# Swapping side chains in an antibody against acyl carrier protein

The target was the acyl carrier protein of Falseniella ignava: MNENSETYTVVRDMIVERFGVEEEKVAPSMTFDDLGADSLDVVELVMDIEDRFDIQFDDDRIGELNNIADAIDYIEELKGA

The starting antibody Fv, with its heavy chain (HC) and light chain (LC) each numbered sequentially: VH: EVHLVESGGALVKPGGSLKLSCAASGFFGKTLAMSWVRQTPDKRLEWVATISKDGSETYYPDSVKGQFTISRDNAKNTLYLQMSSLKSEDTAMYYCSIMASNVLLYWGQGTSVTVSS VL: DVLMTQTPLSLPVSLGDQASISCKSSQSLLDSKGINRLEWYLQKPGQSPKLLVYKASNRFSGVPDRFSGSGSGTDFTLKISRVEAEDLGTYYCFQSYTEPLAFGGGTKLEIK

All structures and outcomes here are model predictions, and none has been checked by experiment.

## 1. HC S101G

The swap HC S101G, in CDR-H3, ranked worse than the starting design and was dropped. The serine had hydrogen-bonded to target S39 through both backbone and side chain. Glycine lacks the hydroxyl and makes a loop more flexible, either of which could have mattered, but the variant could not be placed reliably on the target.

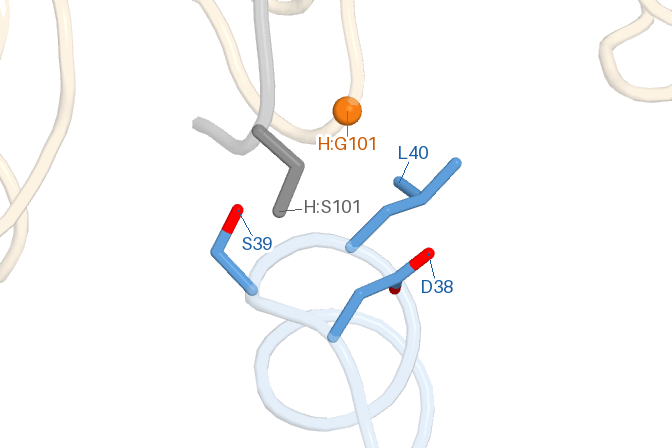
HC S101G beside target D38, S39 and L40, with the old side chain in gray, the new in orange and target residues in blue. Only one of the repeated predictions is pictured each time, with dashes for its possible hydrogen bonds; a bond that most other predictions lack is treated as absent in the text.

## 2. HC F27L + HC F28W + HC T31W + LC F60S

This variant combined HC F27L + HC F28W + HC T31W in CDR-H1 with LC F60S in CDR-L2. The modelled interface improved, making it the running best.

HC L27 lay against target F57, D59 and I62, giving up the phenylalanine's contact with V43 and backbone bond to D59. The larger HC W28 kept its predecessor's contacts with target V43, I62 and D59 and also reached V46. Where threonine had only grazed target D59, HC W31 hydrogen-bonded to it and rested on G63.

LC S60 replaced ring packing against target E44 with a hydrogen bond, a natural match for a carboxylate. Nearby, LC R59 and LC S61 gained bonds to target R18 and D48, respectively, and LC K55 met target L40. Since the swaps came together, none can claim the gain alone.

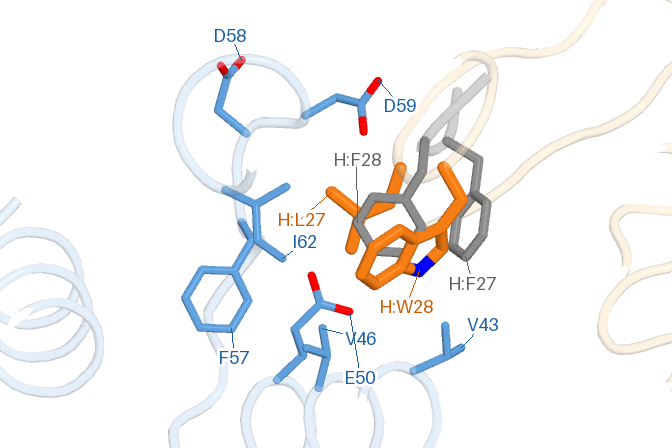
HC F27L + HC F28W among target residues including V43, V46, F57, D59 and I62.

## 3. HC L105V

HC L105V, in CDR-H3, brought a predicted gain and was carried forward. Leucine had packed against target L40 and V43, whereas the shorter valine only skimmed these, along with E44 and M47. HC S101 regained its backbone bond to target S39, while LC K55 left target L40. Less bulk may have let the loop settle better, outweighing the lost packing.

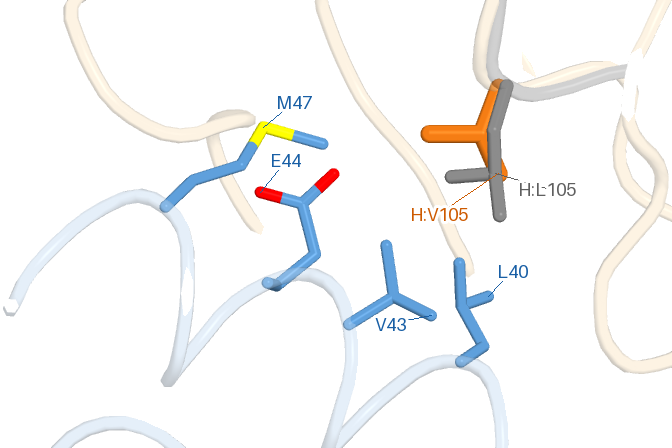
HC L105V with target L40, V43, E44 and M47.

## 4. LC Y54H

With the framework swap LC Y54H, the ranking was about level, and the running best kept its tyrosine. Histidine preserved the packing against target L40 and E44 and exchanged a hydrogen bond to R18 for one to E44. One polar aromatic ring could apparently stand in for another.

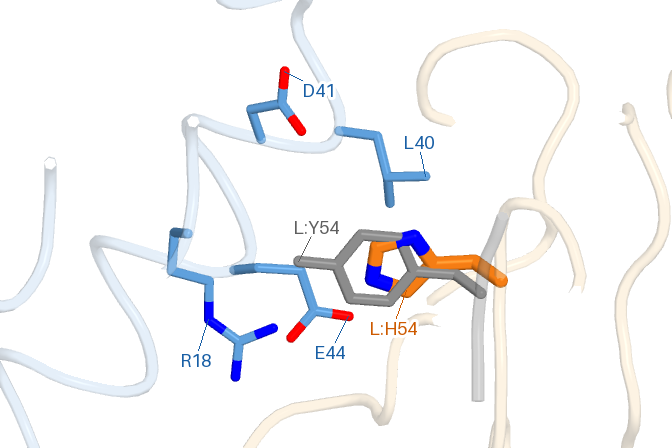
LC Y54H with target R18, L40, D41 and E44.

## 5. HC W28V + HC A100L + HC S101H + LC S61W

Changing three loops at once, HC W28V + HC A100L + HC S101H + LC S61W ranked far worse and was discarded. Before, HC W28 had covered target V43, V46 and I62, HC A100 and HC S101 had met target S39, and LC S61 had bonded to target E44 and D48. Shrinking the tryptophan while enlarging three small residues plausibly left a gap in one place and crowding elsewhere, but no dependable structure emerged to show it.

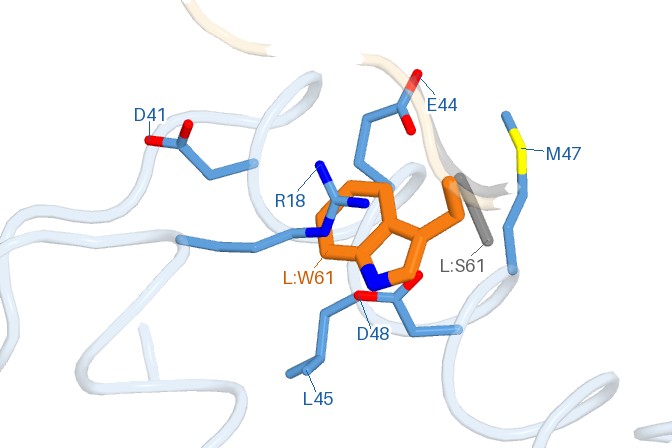
LC S61W, with the variant laid onto the earlier design's pose, near target R18, E44, M47 and D48.

## 6. LC S61R

On its own, LC S61R in CDR-L2 caused a large predicted loss. Arginine kept the backbone bond to target E44 and the packing against M47, and even formed a salt bridge with D51. However, the serine's hydrogen bonds to target D48 vanished, as did the backbone bond from LC R59 to target R18. The new charge pair seemingly could not replace that close-fitting network.

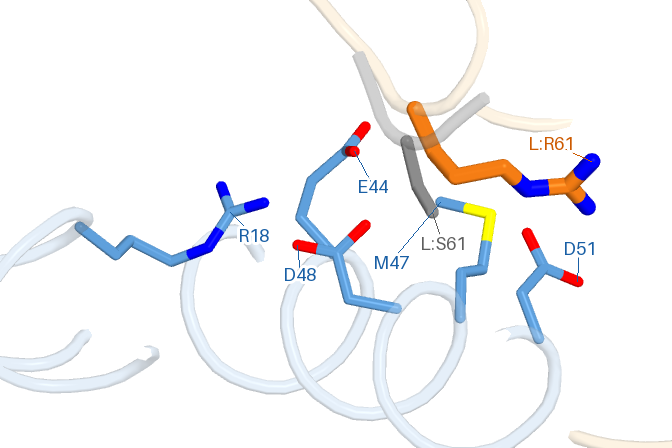
LC S61R with target R18, E44, M47, D48 and D51.

## 7. HC V105I + LC Y54T

The pair HC V105I + LC Y54T made a poorer predicted binder. Isoleucine restored packing against target L40 and V43. Threonine still touched target L40 and bonded to E44, but lacked the ring's packing on E44 and its bond to R18.

Elsewhere, HC S101 lost its backbone bond to target S39, HC Y106 left target V43, and LC K55 lost its salt bridge to target D38. That backbone bond had also been missing just before HC L105V, hinting that bulk there can disturb CDR-H3, though either swap could have caused this loss.

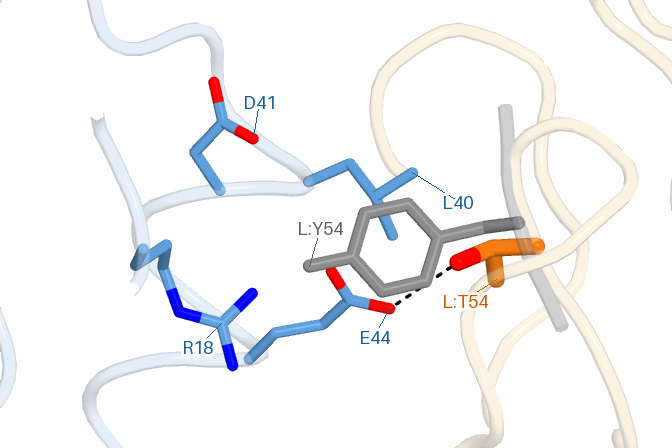
LC Y54T with target R18, L40, D41 and E44.

## 8. HC K53F + LC S32D

HC K53F + LC S32D, in CDR-H2 and CDR-L1 respectively, ranked better and became the running best. Neither position made lasting contact with the target before or after, so the contacts do not explain the gain.

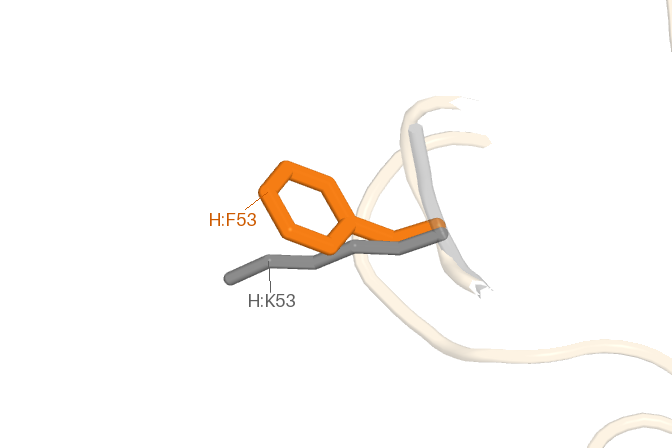
HC K53F, with no target residue near enough to draw.

## 9. HC G26P

The modelled interface deteriorated sharply with HC G26P in CDR-H1. Glycine had merely brushed target D59, and proline brushed Q56 instead. The larger changes were elsewhere: HC W28 lost its backbone bond to target D59, HC W31 lost its bond to that side chain, and target V43 traded HC Y106 for HC L32. Proline restricts the backbone far more than glycine does, so it may have bent the loop out of register.

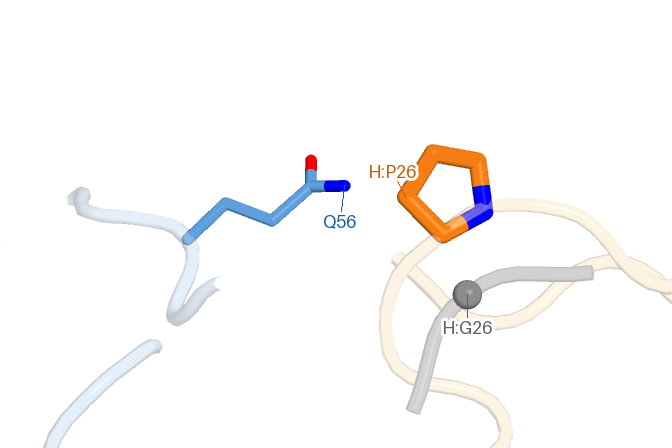
HC G26P beside target Q56.

## 10. LC Y54D

LC Y54D ranked far below the running best. Aspartate still touched target L40, but gave up the tyrosine's bond to R18 and put a negative charge beside E44. Although LC N58 gained a bond to target E44 and HC K30 packed against target D59, LC R59, LC S60 and LC S61 lost their bonds to target R18 or E44. Charge repulsion probably unsettled this stretch of CDR-L2.

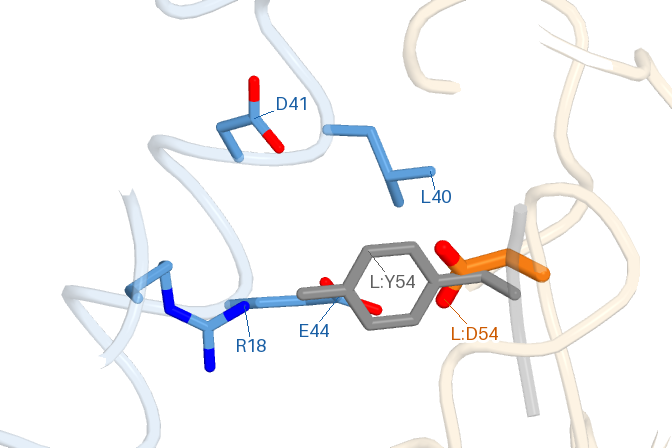
LC Y54D with target R18, L40, D41 and E44.

## 11. HC L27Y + LC S61P

A large predicted loss followed HC L27Y + LC S61P. Tyrosine stayed against target D59 but lost the leucine's contact with F57. Proline packed against target E44, M47 and D48, yet it has neither a backbone NH nor a hydroxyl, and the serine's hydrogen bonds disappeared. The bond from LC R59 to target R18 went too. Either swap, or both, could have been responsible.

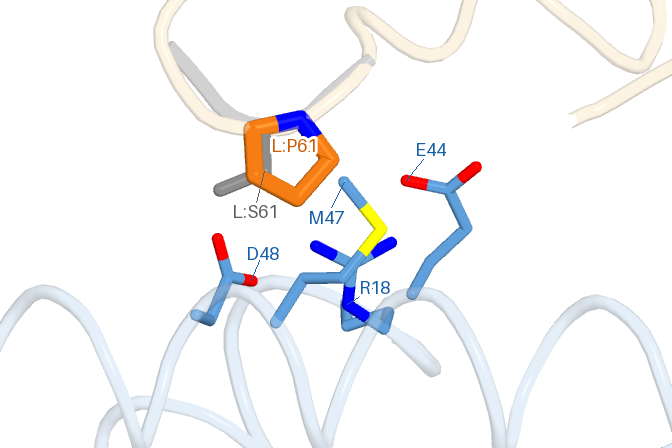
LC S61P with target R18, E44, M47 and D48.

## 12. HC G26T + LC R37E

HC G26T + LC R37E gave a much poorer predicted binder, whose position on the target was uncertain. LC R37, in CDR-L1, had formed a salt bridge with target D38, which glutamate would be expected to repel. Threonine may also have restricted a backbone that needed glycine's freedom, but the two effects cannot be separated.

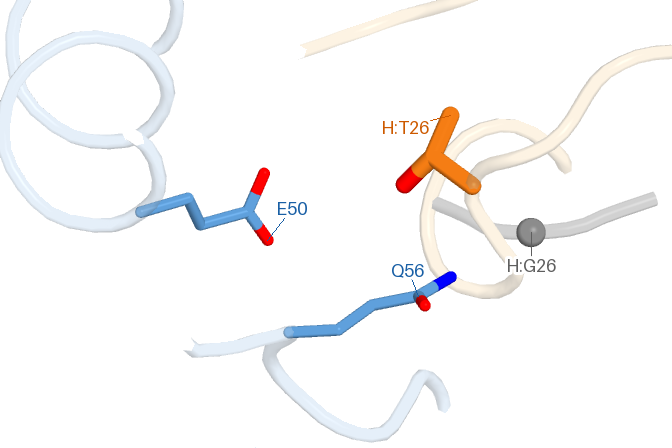
HC G26T near target E50 and Q56.

## 13. HC A100V

The CDR-H3 swap HC A100V ranked far worse. Valine retained alanine's packing against target S39 and L40 and added V43. Next door, however, HC S101 lost its hydrogen bonds to target S39, and HC W31 lost its bond to the backbone of target D59. The branched side chain probably acted as a wedge, adding hydrophobic contact while pushing polar partners apart.

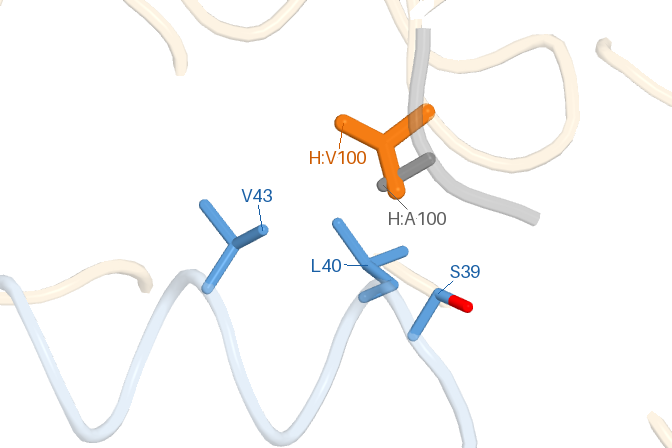
HC A100V with target S39, L40 and V43.

## 14. HC L32Y + LC K55D

Together, HC L32Y + LC K55D produced a steep predicted loss. HC L32, in CDR-H1, had lightly touched target S39 and V43, while LC K55, in CDR-L2, had formed salt bridges with target D38 and D41. Aspartate would likely repel those acids, and tyrosine might crowd its site, but the modelled complex was too uncertain to confirm either idea.

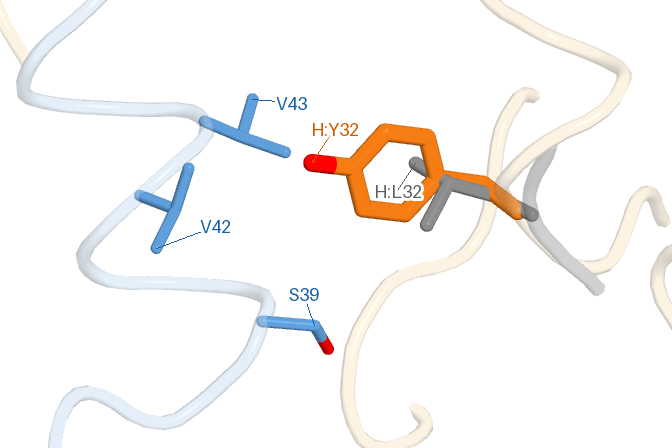
HC L32Y near target S39, V42 and V43.

## 15. LC S61D

With LC S61D, the modelled interface deteriorated greatly. The backbone bond to target E44 and packing against M47 survived, but a carboxylate now sat near target D48 and D51, and the serine's bonds to D48 were gone. LC R59 again lost its bond to target R18. Repulsion probably contributed, although arginine also fared badly here, suggesting that serine's size and hydroxyl mattered beyond charge.

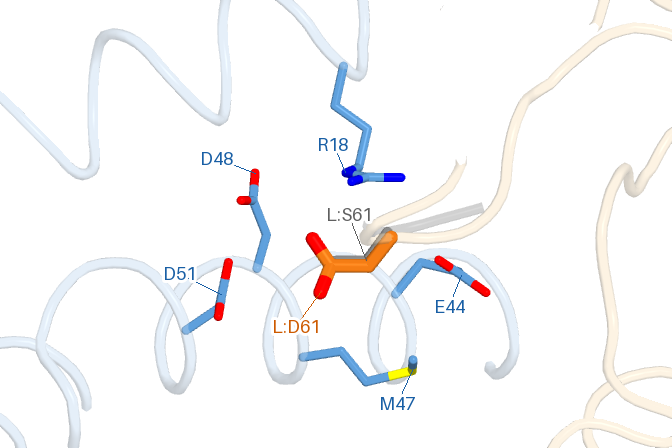
LC S61D with target R18, E44, M47, D48 and D51.

## 16. HC L32I + HC Y106L

The variant HC L32I + HC Y106L ranked much worse. Isoleucine, like the leucine before it, only grazed the target. In CDR-H3, HC Y106 had lain against target V43 and M47, whereas leucine found no stable contact.

HC V105 picked up target M47, and HC K30 and HC W31 packed against target D59. Against that, HC W31 lost its bond to the target D59 side chain, HC S101 its backbone bond to target S39, and LC R37 its salt bridge to target D38. The missing ring is a plausible cause, but that swap was never tried alone.

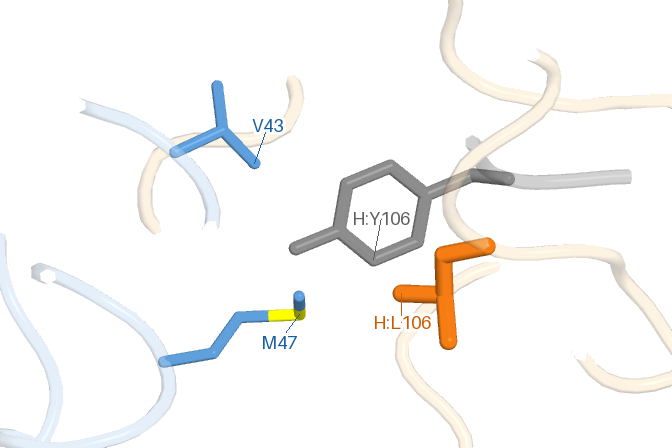
HC Y106L with target V43 and M47.

## 17. HC A100S + HC V103A

HC A100S + HC V103A, both in CDR-H3, made a far poorer predicted binder. Serine added hydrogen bonds to target S39 and the backbone of L40, and both positions still packed against L40. Meanwhile, HC S101 lost its backbone bond to target S39, HC W31 left target G63, and HC Y106 left target V43. The new hydroxyl may have competed with its neighbour, or the smaller alanine may have let the loop shift.

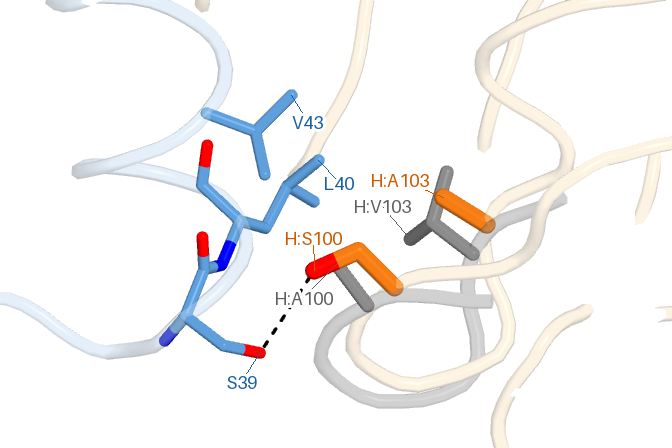
HC A100S + HC V103A with target S39, L40 and V43.

## The final design

The best design overall was variant 8, which ranked far better than the start and had a confidently predicted interface. It carried HC F27L + HC F28W + HC T31W + HC K53F + HC L105V + LC S32D + LC F60S.

Its sequence: VH: EVHLVESGGALVKPGGSLKLSCAASGLWGKWLAMSWVRQTPDKRLEWVATISFDGSETYYPDSVKGQFTISRDNAKNTLYLQMSSLKSEDTAMYYCSIMASNVLVYWGQGTSVTVSS VL: DVLMTQTPLSLPVSLGDQASISCKSSQSLLDDKGINRLEWYLQKPGQSPKLLVYKASNRSSGVPDRFSGSGSGTDFTLKISRVEAEDLGTYYCFQSYTEPLAFGGGTKLEIK

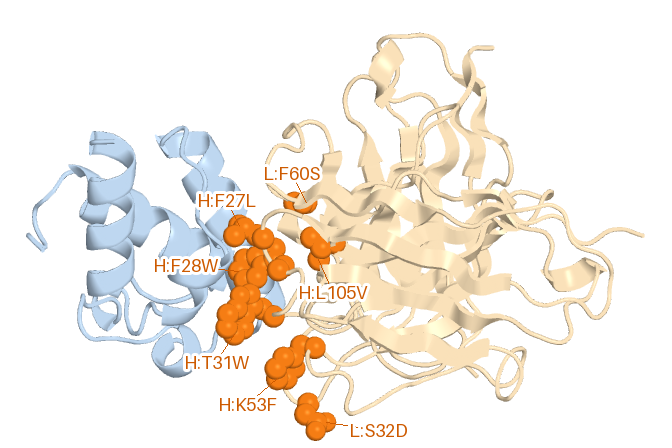
The final complex, with the target in pale blue, the binder in pale orange and side chains that differ from the start as orange spheres.

## What this target wants from a binder

The predictions favored broad rings on the target's hydrophobic patch: HC W28 on target V43, V46 and I62, and HC Y106 on target V43 and M47. Beside them, HC L27 covered target F57 and HC W31 bonded to target D59, although these positions were only varied in combinations.

Around target S39 and L40, they favored compact side chains: alanine at HC 100, a hydrogen-bonding serine at HC 101, and valines at HC 103 and HC 105. Extra packing did not pay when it came at the cost of the serine's bonds.

The target's acids were best met by positive charges and hydrogen-bond donors. LC R37 paired with target D38, LC K55 with target D38 and D41, and HC K30 with target D60. Serines at LC 60 and LC 61 served target E44 and D48, alongside a polar ring, tyrosine or histidine, at LC 54.

The predictions argued against acids facing these acids, proline at HC 26, added bulk at HC 100 and every replacement tried at LC 61. Above all, they favored side chains that fitted without costing their neighbours' hydrogen bonds.